The nanobody in this example covered a patch of β-strands and adjoining loops on its target, a cyanophage baseplate Pam3 plug gp18 domain-containing protein from Pseudomonadota. All structures and effects on binding described here were computed, and none was measured in a laboratory.

Target sequence: MATYEIPLSPSNQRFKVTLNGIAYQLSLVWRNSSIGGWYLDIAQPDGTPLVTGIPLTLGTSIIEQYQHKIPGQLFVITRDGQNPTFDGLGTTTKLYWVDP

Starting nanobody sequence: QVQLQESGGGLVQPGGSLRLSCAASGFTIENAYTSWVRQAPGEGREWVSVISARGVFTYYVDSVKGRFTIARDNVKNTLYLLMDSLKSDDTAVYYCAKYEEDGGGRRYYYWGQGTQVTVSS

This is the structural model for those sequences.
């Protein structure tokens, strides 16, 4: 069972990553809503959506309810225990993958 | 009704060891996202370690990696921080914290009272 950080930068971004031997396309977008913050979309490498609009939140795995589509877990950690900030993505806000 | 009570702090020499305890009530620690957080005088709070529900994920801030271990006893409903190779920079009040998300999407922590750890020669 492997755990590792998904490297991020403080910008809207889209990139491919292999997690538990399965390739995905990840997209990060900042949204200014009343519950605002960073949001994650997960797709197949060709762009076919799997799950969209996942807020980066602390606590349980942000994909806990999507195990039938994406086997594994994703955890958000912030240095000060508060919600992610725009500028903090990749530094004070980190995203960790845990194999199933 | 959630309560957290820390203990086990004290004065210790550099290189020494301590075990902090956090007795929890009002929730089942095995099912919770809990943390050890420290605050030195004049500093902000630093999340030192986190353990997720059922222990699937543990996190350590880089400055304590390899020296500190987060653990829990689900029977006693108690969270621990095992601290080895203590340094003067580890001097702080240590709190345990329980992460909570309410039905309105608000995210906050329940806090204990804290326990002082002082590392000096």
């Amino acid at each position: 069972m492997a755990t590792y950080e998904i490297p991020l930068s403080p910008s809207n971004q889209r990139f491919k990553v292999t997690l538990n031997g399965i390739a995905y396309q990840l997209s990060l977008v900042w949204r200014n809503s009343s519950i605002g913050g960073w949001y994650l979309d997960i797709a197949q490498p060709d762009g076919t959506p799997l799950v969209t609009g996942i807020p980066l939140t602390l606590g349980t795995s942000i994909i806990e309810q999507y195990q039938h589509k994406i086997p594994g877990q994703l955890f958000v950690i912030t240095r000060d225990g508060q919600n992610p900030t725009f500028d903090g993505l990749g530094t004070t806000t980190k995203l960790y993958w845990v194999d199933p | 009704q959630v309560q957290l009570q820390e203990s086990g702090g004290g004065l210790v020499q550099p290189g020494g060891s301590l075990r902090l305890s956090c007795a929890a009530s009002g929730f089942t620690i095995e099912n919770a996202y809990t943390s050890w957080v420290r605050q030195a005088p004049g500093e902000g709070r630093e999340w030192v370690s986190v353990i997720s529900a059922r222990g699937v994920f543990t996190y350590y801030v880089d400055s304590v990696k390899g020296r500190f271990t987060i653990a829990r006893d689900n029977v006693k409903n108690t969270l621990y921080l095992l601290m080895d190779s203590l340094k003067s920079d580890d001097t702080a009040v240590y709190y345990c914290a329980k992460y909570e998300e309410d039905g309105g999407g608000r995210r906050y922590y329940y806090w204990g009272q804290g326990t002082q750890v002082t590392v000096s020669s």

Residues are numbered sequentially along each chain, without an antibody numbering scheme. At the start, binder residues V50, S52, V56, F57 and Y59 of CDR2 lay against the target's strands, around F75, I77 and Y96. Binder Y33 of CDR1 and Y99 of CDR3 met the target loop containing L58 and G59. A second target loop, from R79 to N83, met framework residue W47 and CDR3 residues R107 and Y109. Each trial was compared with the parent sequence, meaning the best design up to that point.

## Trial 1: Y99→K + E101→Q

It seemed from the prediction that Y99→K + E101→Q, placed in CDR3 of the starting sequence, favored binding. The tyrosine had packed against target L58 and G59 and hydrogen-bonded to the L58 backbone. Lysine kept only the packing against L58, while Q101 grazed target L58, G59 and T60, where glutamate had made no lasting contact. These contacts did not explain the gain, and neither substitution could be credited alone. Both were carried forward.

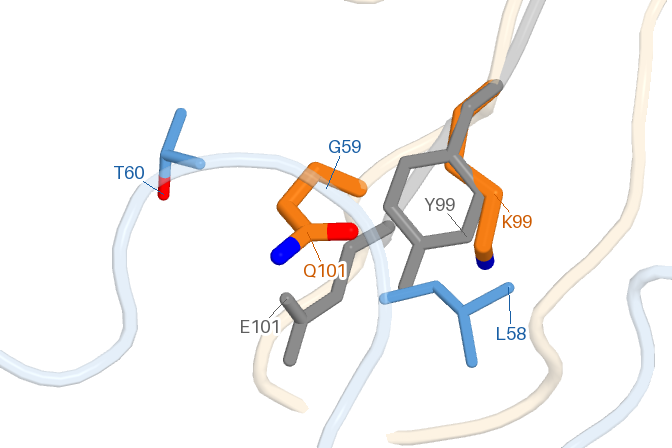
Y99→K + E101→Q beside target L58, G59 and T60, with old side chains in gray, new ones in orange and target residues in blue. Here and below, any dashes link polar atoms that lie close in one sampled model; the text counts only contacts that most of the models share.

## Trial 2: Y33→N

In the Y33→N mutant, predicted binding was greatly diminished. The CDR1 tyrosine had rested on target G59, and with asparagine the binder could not be placed reliably. Glycine leaves the backbone exposed for a flat ring to cover, and a short amide was probably a poor replacement.

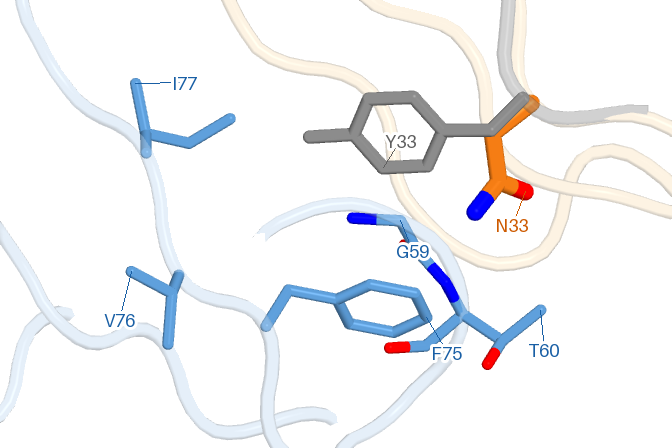
Y33→N overlaid on the parent's pose, near target G59, T60, F75, V76 and I77.

## Trial 3: Y109→N

After Y109→N, the binder showed a loss in predicted affinity relative to the parent sequence. The CDR3 tyrosine had lain against target G81 and hydrogen-bonded to its backbone, whereas asparagine held no stable contact. An amide can also form hydrogen bonds, but this one presumably lacked the reach.

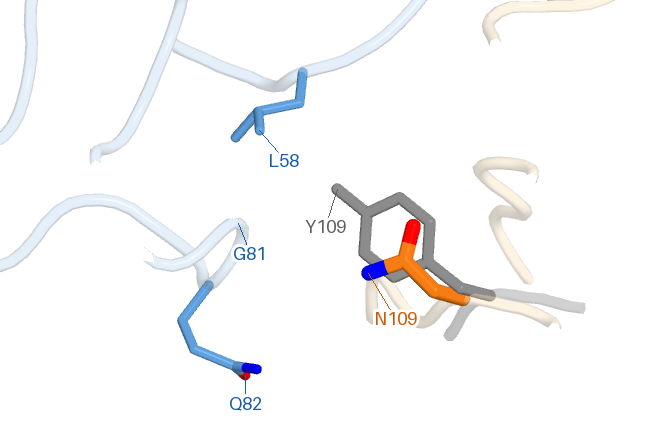
Y109→N with target L58, G81 and Q82.

## Trial 4: T58→I

As long as T58→I was included, the binder was expected to outbind the parent sequence. Neither side chain at this CDR2 position touched the target consistently, so the contacts offered no explanation. An indirect effect was possible, since isoleucine favors an extended backbone and might have steadied its binder neighbors F57 and Y59. The substitution joined the parent sequence.

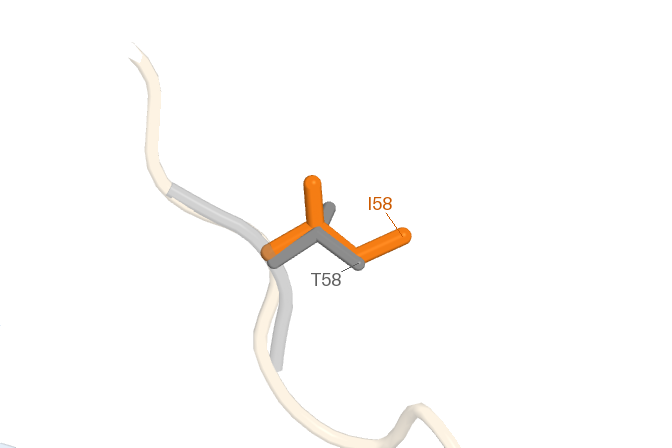
T58→I in the binder, with no target residue close enough to be drawn.

## Trial 5: F57→R

Placed in the parent sequence, F57→R appeared highly unfavorable to modelled binding. This CDR2 phenylalanine had nestled among target T3, F75, I77, Y96 and V98, and the arginine variant yielded no dependable complex. That largely hydrophobic surface probably offered too little compensation for stripping water from a charged group.

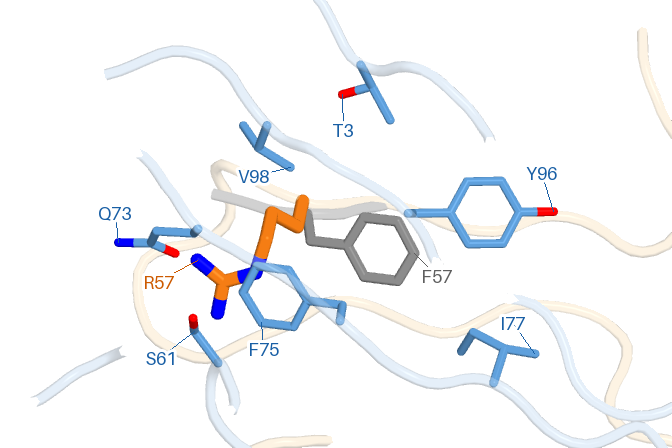
F57→R superimposed on the parent's pose, among target T3, F75, I77, Y96 and V98.

## Trial 6: R107→W

The R107→W mutant had sharply reduced binding in the computation. In the starting design, this CDR3 arginine had touched target T57 and hydrogen-bonded to N83, but in the current parent it had no persistent partner. Tryptophan formed a hydrogen bond to target N83, so the contacts alone did not account for the decline. Its bulk may have been difficult for the loop to accommodate.

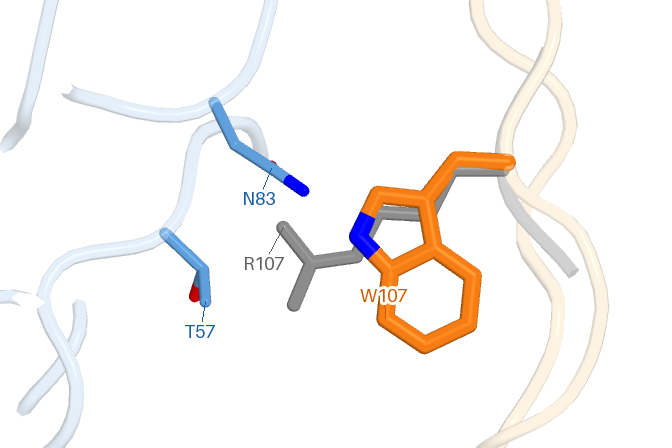
R107→W next to target T57 and N83.

## Trial 7: V50→Q + F57→Y

After V50→Q + F57→Y, expected affinity fell far below that of the parent sequence. Binder V50 had pressed against target I77, part of the patch covered by F57, and the double mutant's position on the target was uncertain. Both substitutions brought polar groups to a nonpolar contact, which plausibly made burial costly, although their separate effects remained unknown.

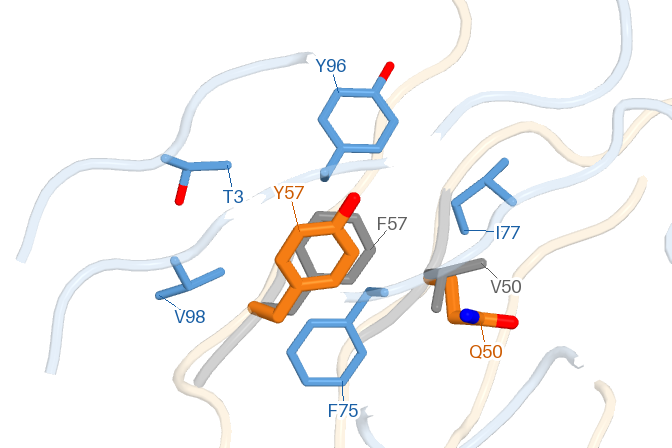
V50→Q + F57→Y laid onto the parent's pose, with target T3, F75, I77, Y96 and V98.

## Trial 8: Y59→F + Y109→N

With Y59→F + Y109→N included, the binder was predicted to underperform the parent sequence by a wide margin. Binder Y59 had packed against target I77 and Y96, and Y109 had engaged target G81. No convincing bound arrangement emerged for the variant. Because Y109→N had already been unfavorable alone, in an earlier parent, this trial could not establish whether the Y59 hydroxyl mattered.

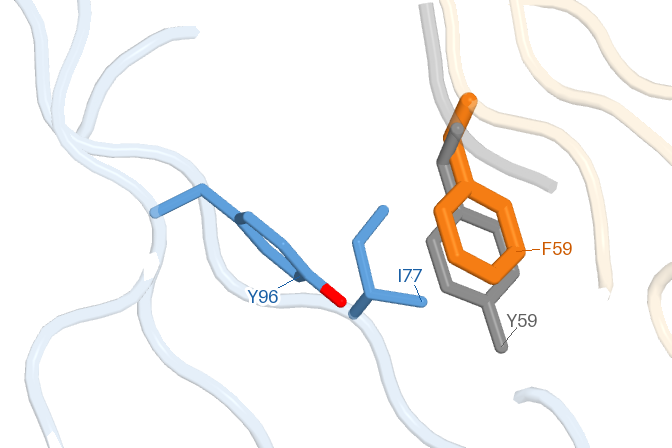
Y59→F facing target I77 and Y96.

## Trial 9: R107→P

It seemed that R107→P, when placed in the parent sequence, was highly favorable to predicted binding. Where arginine had lacked a steady contact, proline settled against target Q82 and N83. Proline restricts the backbone and presents a compact ring, so it may have held CDR3 in a shape that fitted this target loop, as the larger arginine and tryptophan apparently had not. The substitution was carried forward.

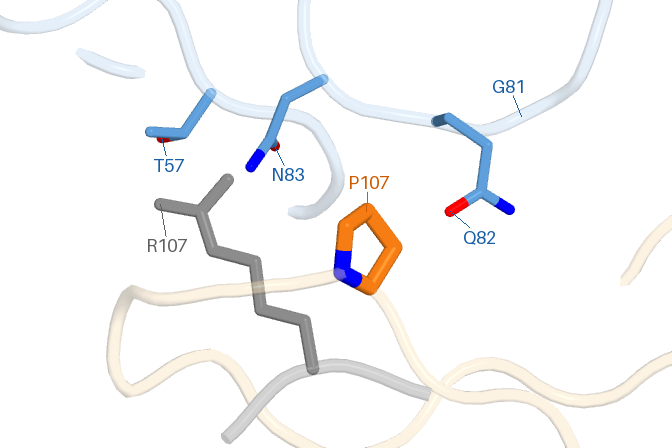
R107→P alongside target T57, G81, Q82 and N83.

## Trial 10: F57→L + R106→K

In the F57→L + R106→K mutant, computed binding was diminished. Leucine retained the contacts with target F75, I77 and Y96 but lost T3 and V98, although binder V56 now reached V98. In CDR3, R106 had only brushed target N83, and lysine similarly brushed Q82 and N83. Poorer coverage of the hydrophobic patch was a plausible cause, but the substitutions were not tested separately.

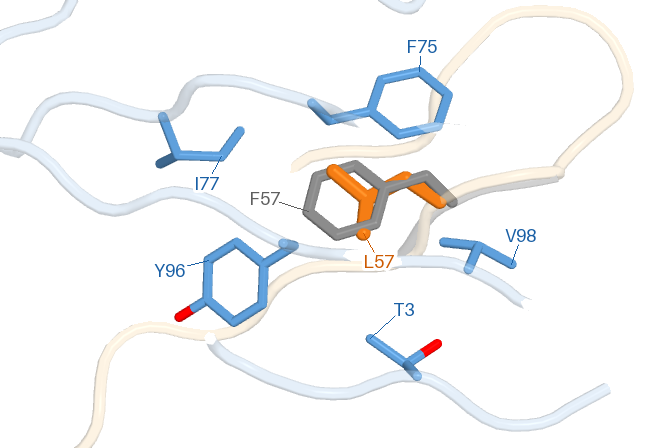
F57→L amid target T3, F75, I77, Y96 and V98.

## Trial 11: Y33→N

After Y33→N, this time in the parent sequence containing P107, the binder again showed a large loss in predicted affinity. The tyrosine had still been covering target G59, and its replacement once more left the complex poorly defined. The altered CDR3 evidently could not make up for the missing ring.

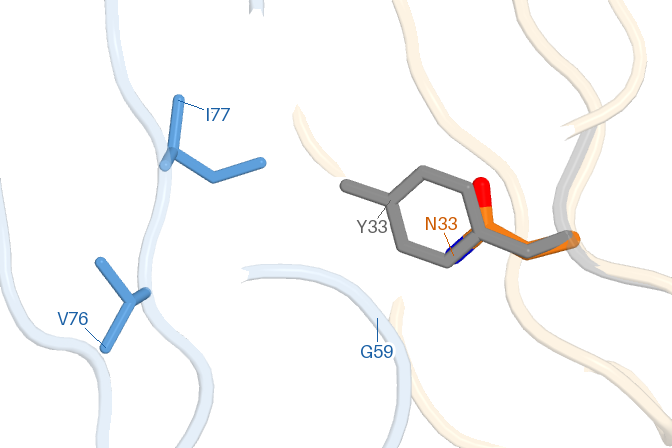
Y33→N superimposed on the parent's pose, beside target G59, V76 and I77.

## Trial 12: F57→V

As long as it carried F57→V, the binder was expected to fall far short of the parent sequence. Phenylalanine had spanned target T3, F75, I77, Y96 and V98, whereas the valine variant found no reliable placement. Hydrophobic character alone was apparently insufficient, probably because a short, β-branched side chain could not extend across the patch.

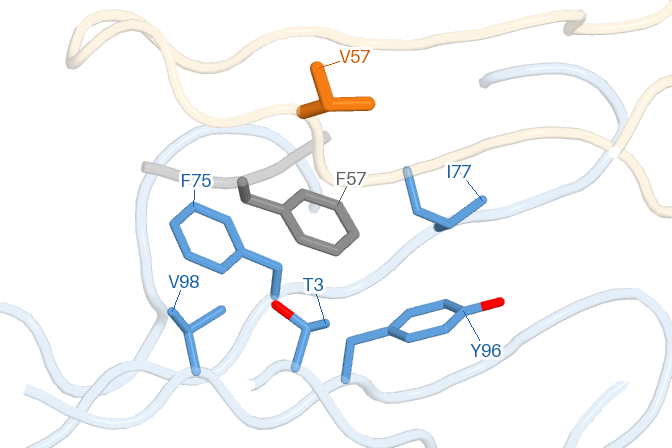
F57→V overlaid on the parent's pose, with target T3, F75, I77, Y96 and V98.

## Trial 13: Y59→I

Introduced into the parent sequence, Y59→I seemed strongly unfavorable to computed binding. The CDR2 tyrosine had leaned on target I77 and Y96, and with isoleucine the binding geometry became uncertain. A branched aliphatic group probably could not reproduce the length and flat face of the ring.

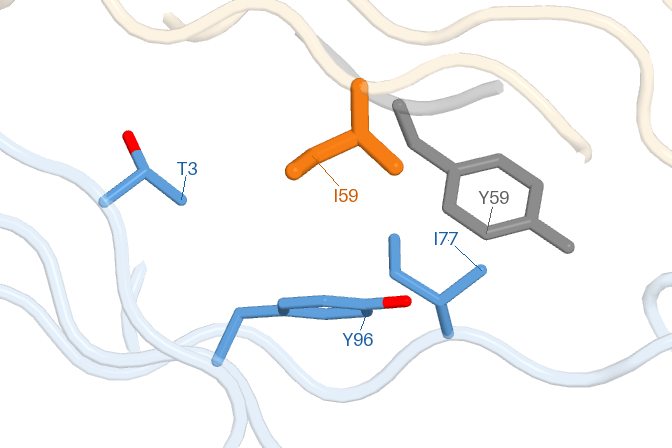
Y59→I near target T3, I77 and Y96.

## Trial 14: Y33→F + K99→L

In the Y33→F + K99→L mutant, predicted binding was essentially preserved. Phenylalanine covered target G59 as tyrosine had. Binder K99 by now touched both target L58 and G59, and leucine kept only L58. Unless the two effects cancelled, neither the hydroxyl at position 33 nor the charge at position 99 was essential. The parent sequence was retained.

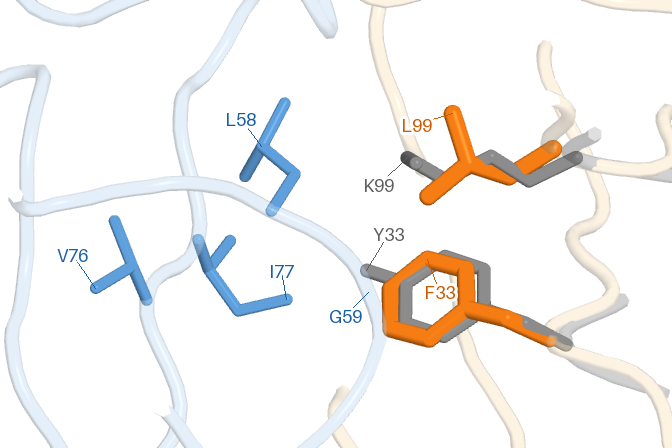
Y33→F + K99→L with target L58, G59, V76 and I77.

## Trial 15: Y109→N

After Y109→N was made in the current parent sequence, modelled affinity dropped steeply. Asparagine again gave up the packing and hydrogen bond at target G81. Contacts also disappeared elsewhere, as binder V56, K99 and P107 parted from target F75, G59 and Q82, respectively. This spread suggested that the tyrosine helped to seat the binder as a whole.

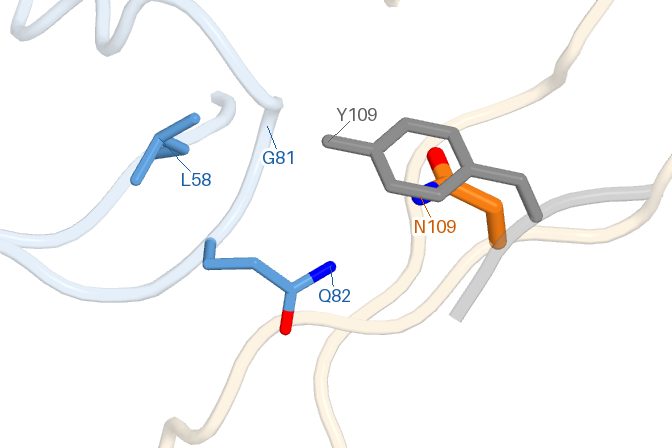
Y109→N beside target L58, G81 and Q82.

## Trial 16: Y109→Q

With Y109→Q present, the binder was predicted to trail far behind the parent sequence. Glutamine, though one methylene group longer than asparagine, also failed to keep the tyrosine's hold on target G81, and binder P107 lost contact with target Q82 and N83. A longer polar side chain was seemingly no substitute for the ring.

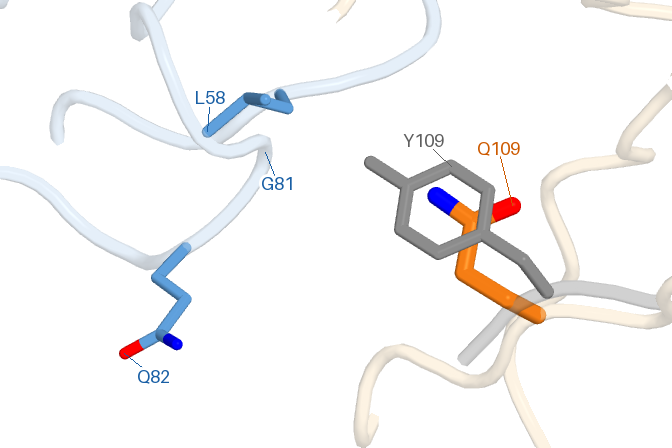
Y109→Q near target L58, G81 and Q82.

## Trial 17: Y109→T

It seemed that Y109→T, placed in the parent sequence, was very unfavorable to predicted binding. Threonine offered a hydroxyl but made no lasting contact with target G81, presumably because it was too short. Binder P107 separated from target Q82 and N83, and binder D62 lost its salt bridge to target K94. A new hydrogen bond from binder Q101 to the backbone of target T60 did not compensate.

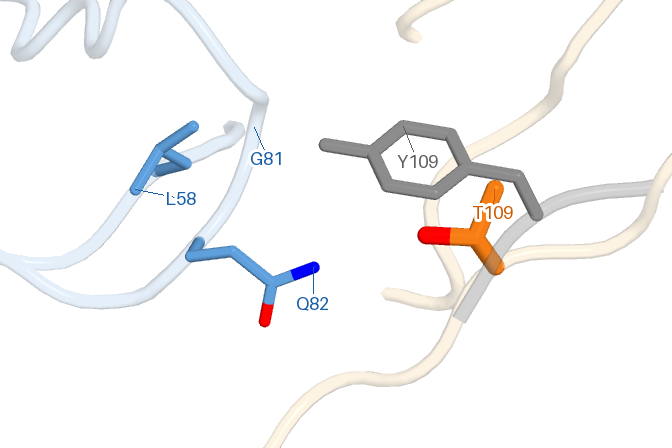
Y109→T facing target L58, G81 and Q82.

## The resulting design

The best design overall was that of trial 9, which carried Y99→K + E101→Q, T58→I and R107→P. It was predicted to bind far better than the starting nanobody, and its interface was modelled with confidence.

Final nanobody sequence: QVQLQESGGGLVQPGGSLRLSCAASGFTIENAYTSWVRQAPGEGREWVSVISARGVFIYYVDSVKGRFTIARDNVKNTLYLLMDSLKSDDTAVYYCAKKEQDGGGRPYYYWGQGTQVTVSS

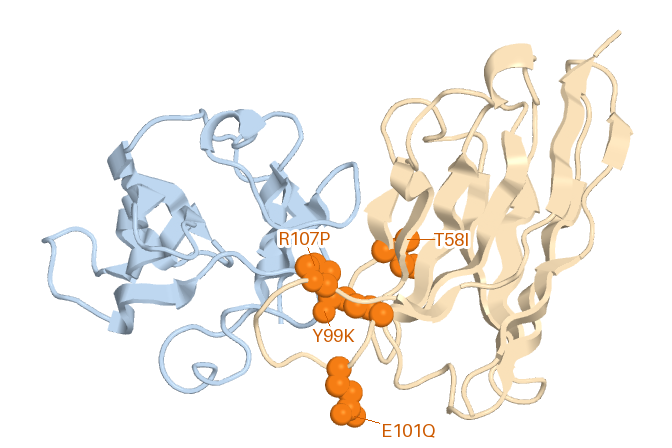
The whole final complex, with the target in pale blue, the binder in pale orange and the side chains that differ from the start as orange spheres.

On the target's strands, the predictions favored broad hydrophobic coverage. Binder F57 spanned the patch around target F75, I77 and Y96, supported by an aromatic residue at position 59 and by V50 and V56. On the target's loops, they favored rings laid against glycines: tyrosine or probably phenylalanine at binder position 33 for G59, and tyrosine at position 109 for both packing and a backbone hydrogen bond at G81.

Around these anchors, the predictions preferred proline at binder position 107, beside target Q82 and N83, and isoleucine at position 58, despite its lack of direct contact. Binder K99 and Q101 were favored as a pair, and leucine appeared tolerable at position 99. Further contacts, never varied directly, joined binder W47 to target R79, D80 and G81, binder D62 to target K94, binder D102 to target T60, and binder G105 to target N83.

The substitutions to avoid, on this computed evidence, were smaller polar residues at binder positions 33 and 109, a charged or short side chain at 57, added polarity at 50 and 57 together, isoleucine at 59 and tryptophan at 107.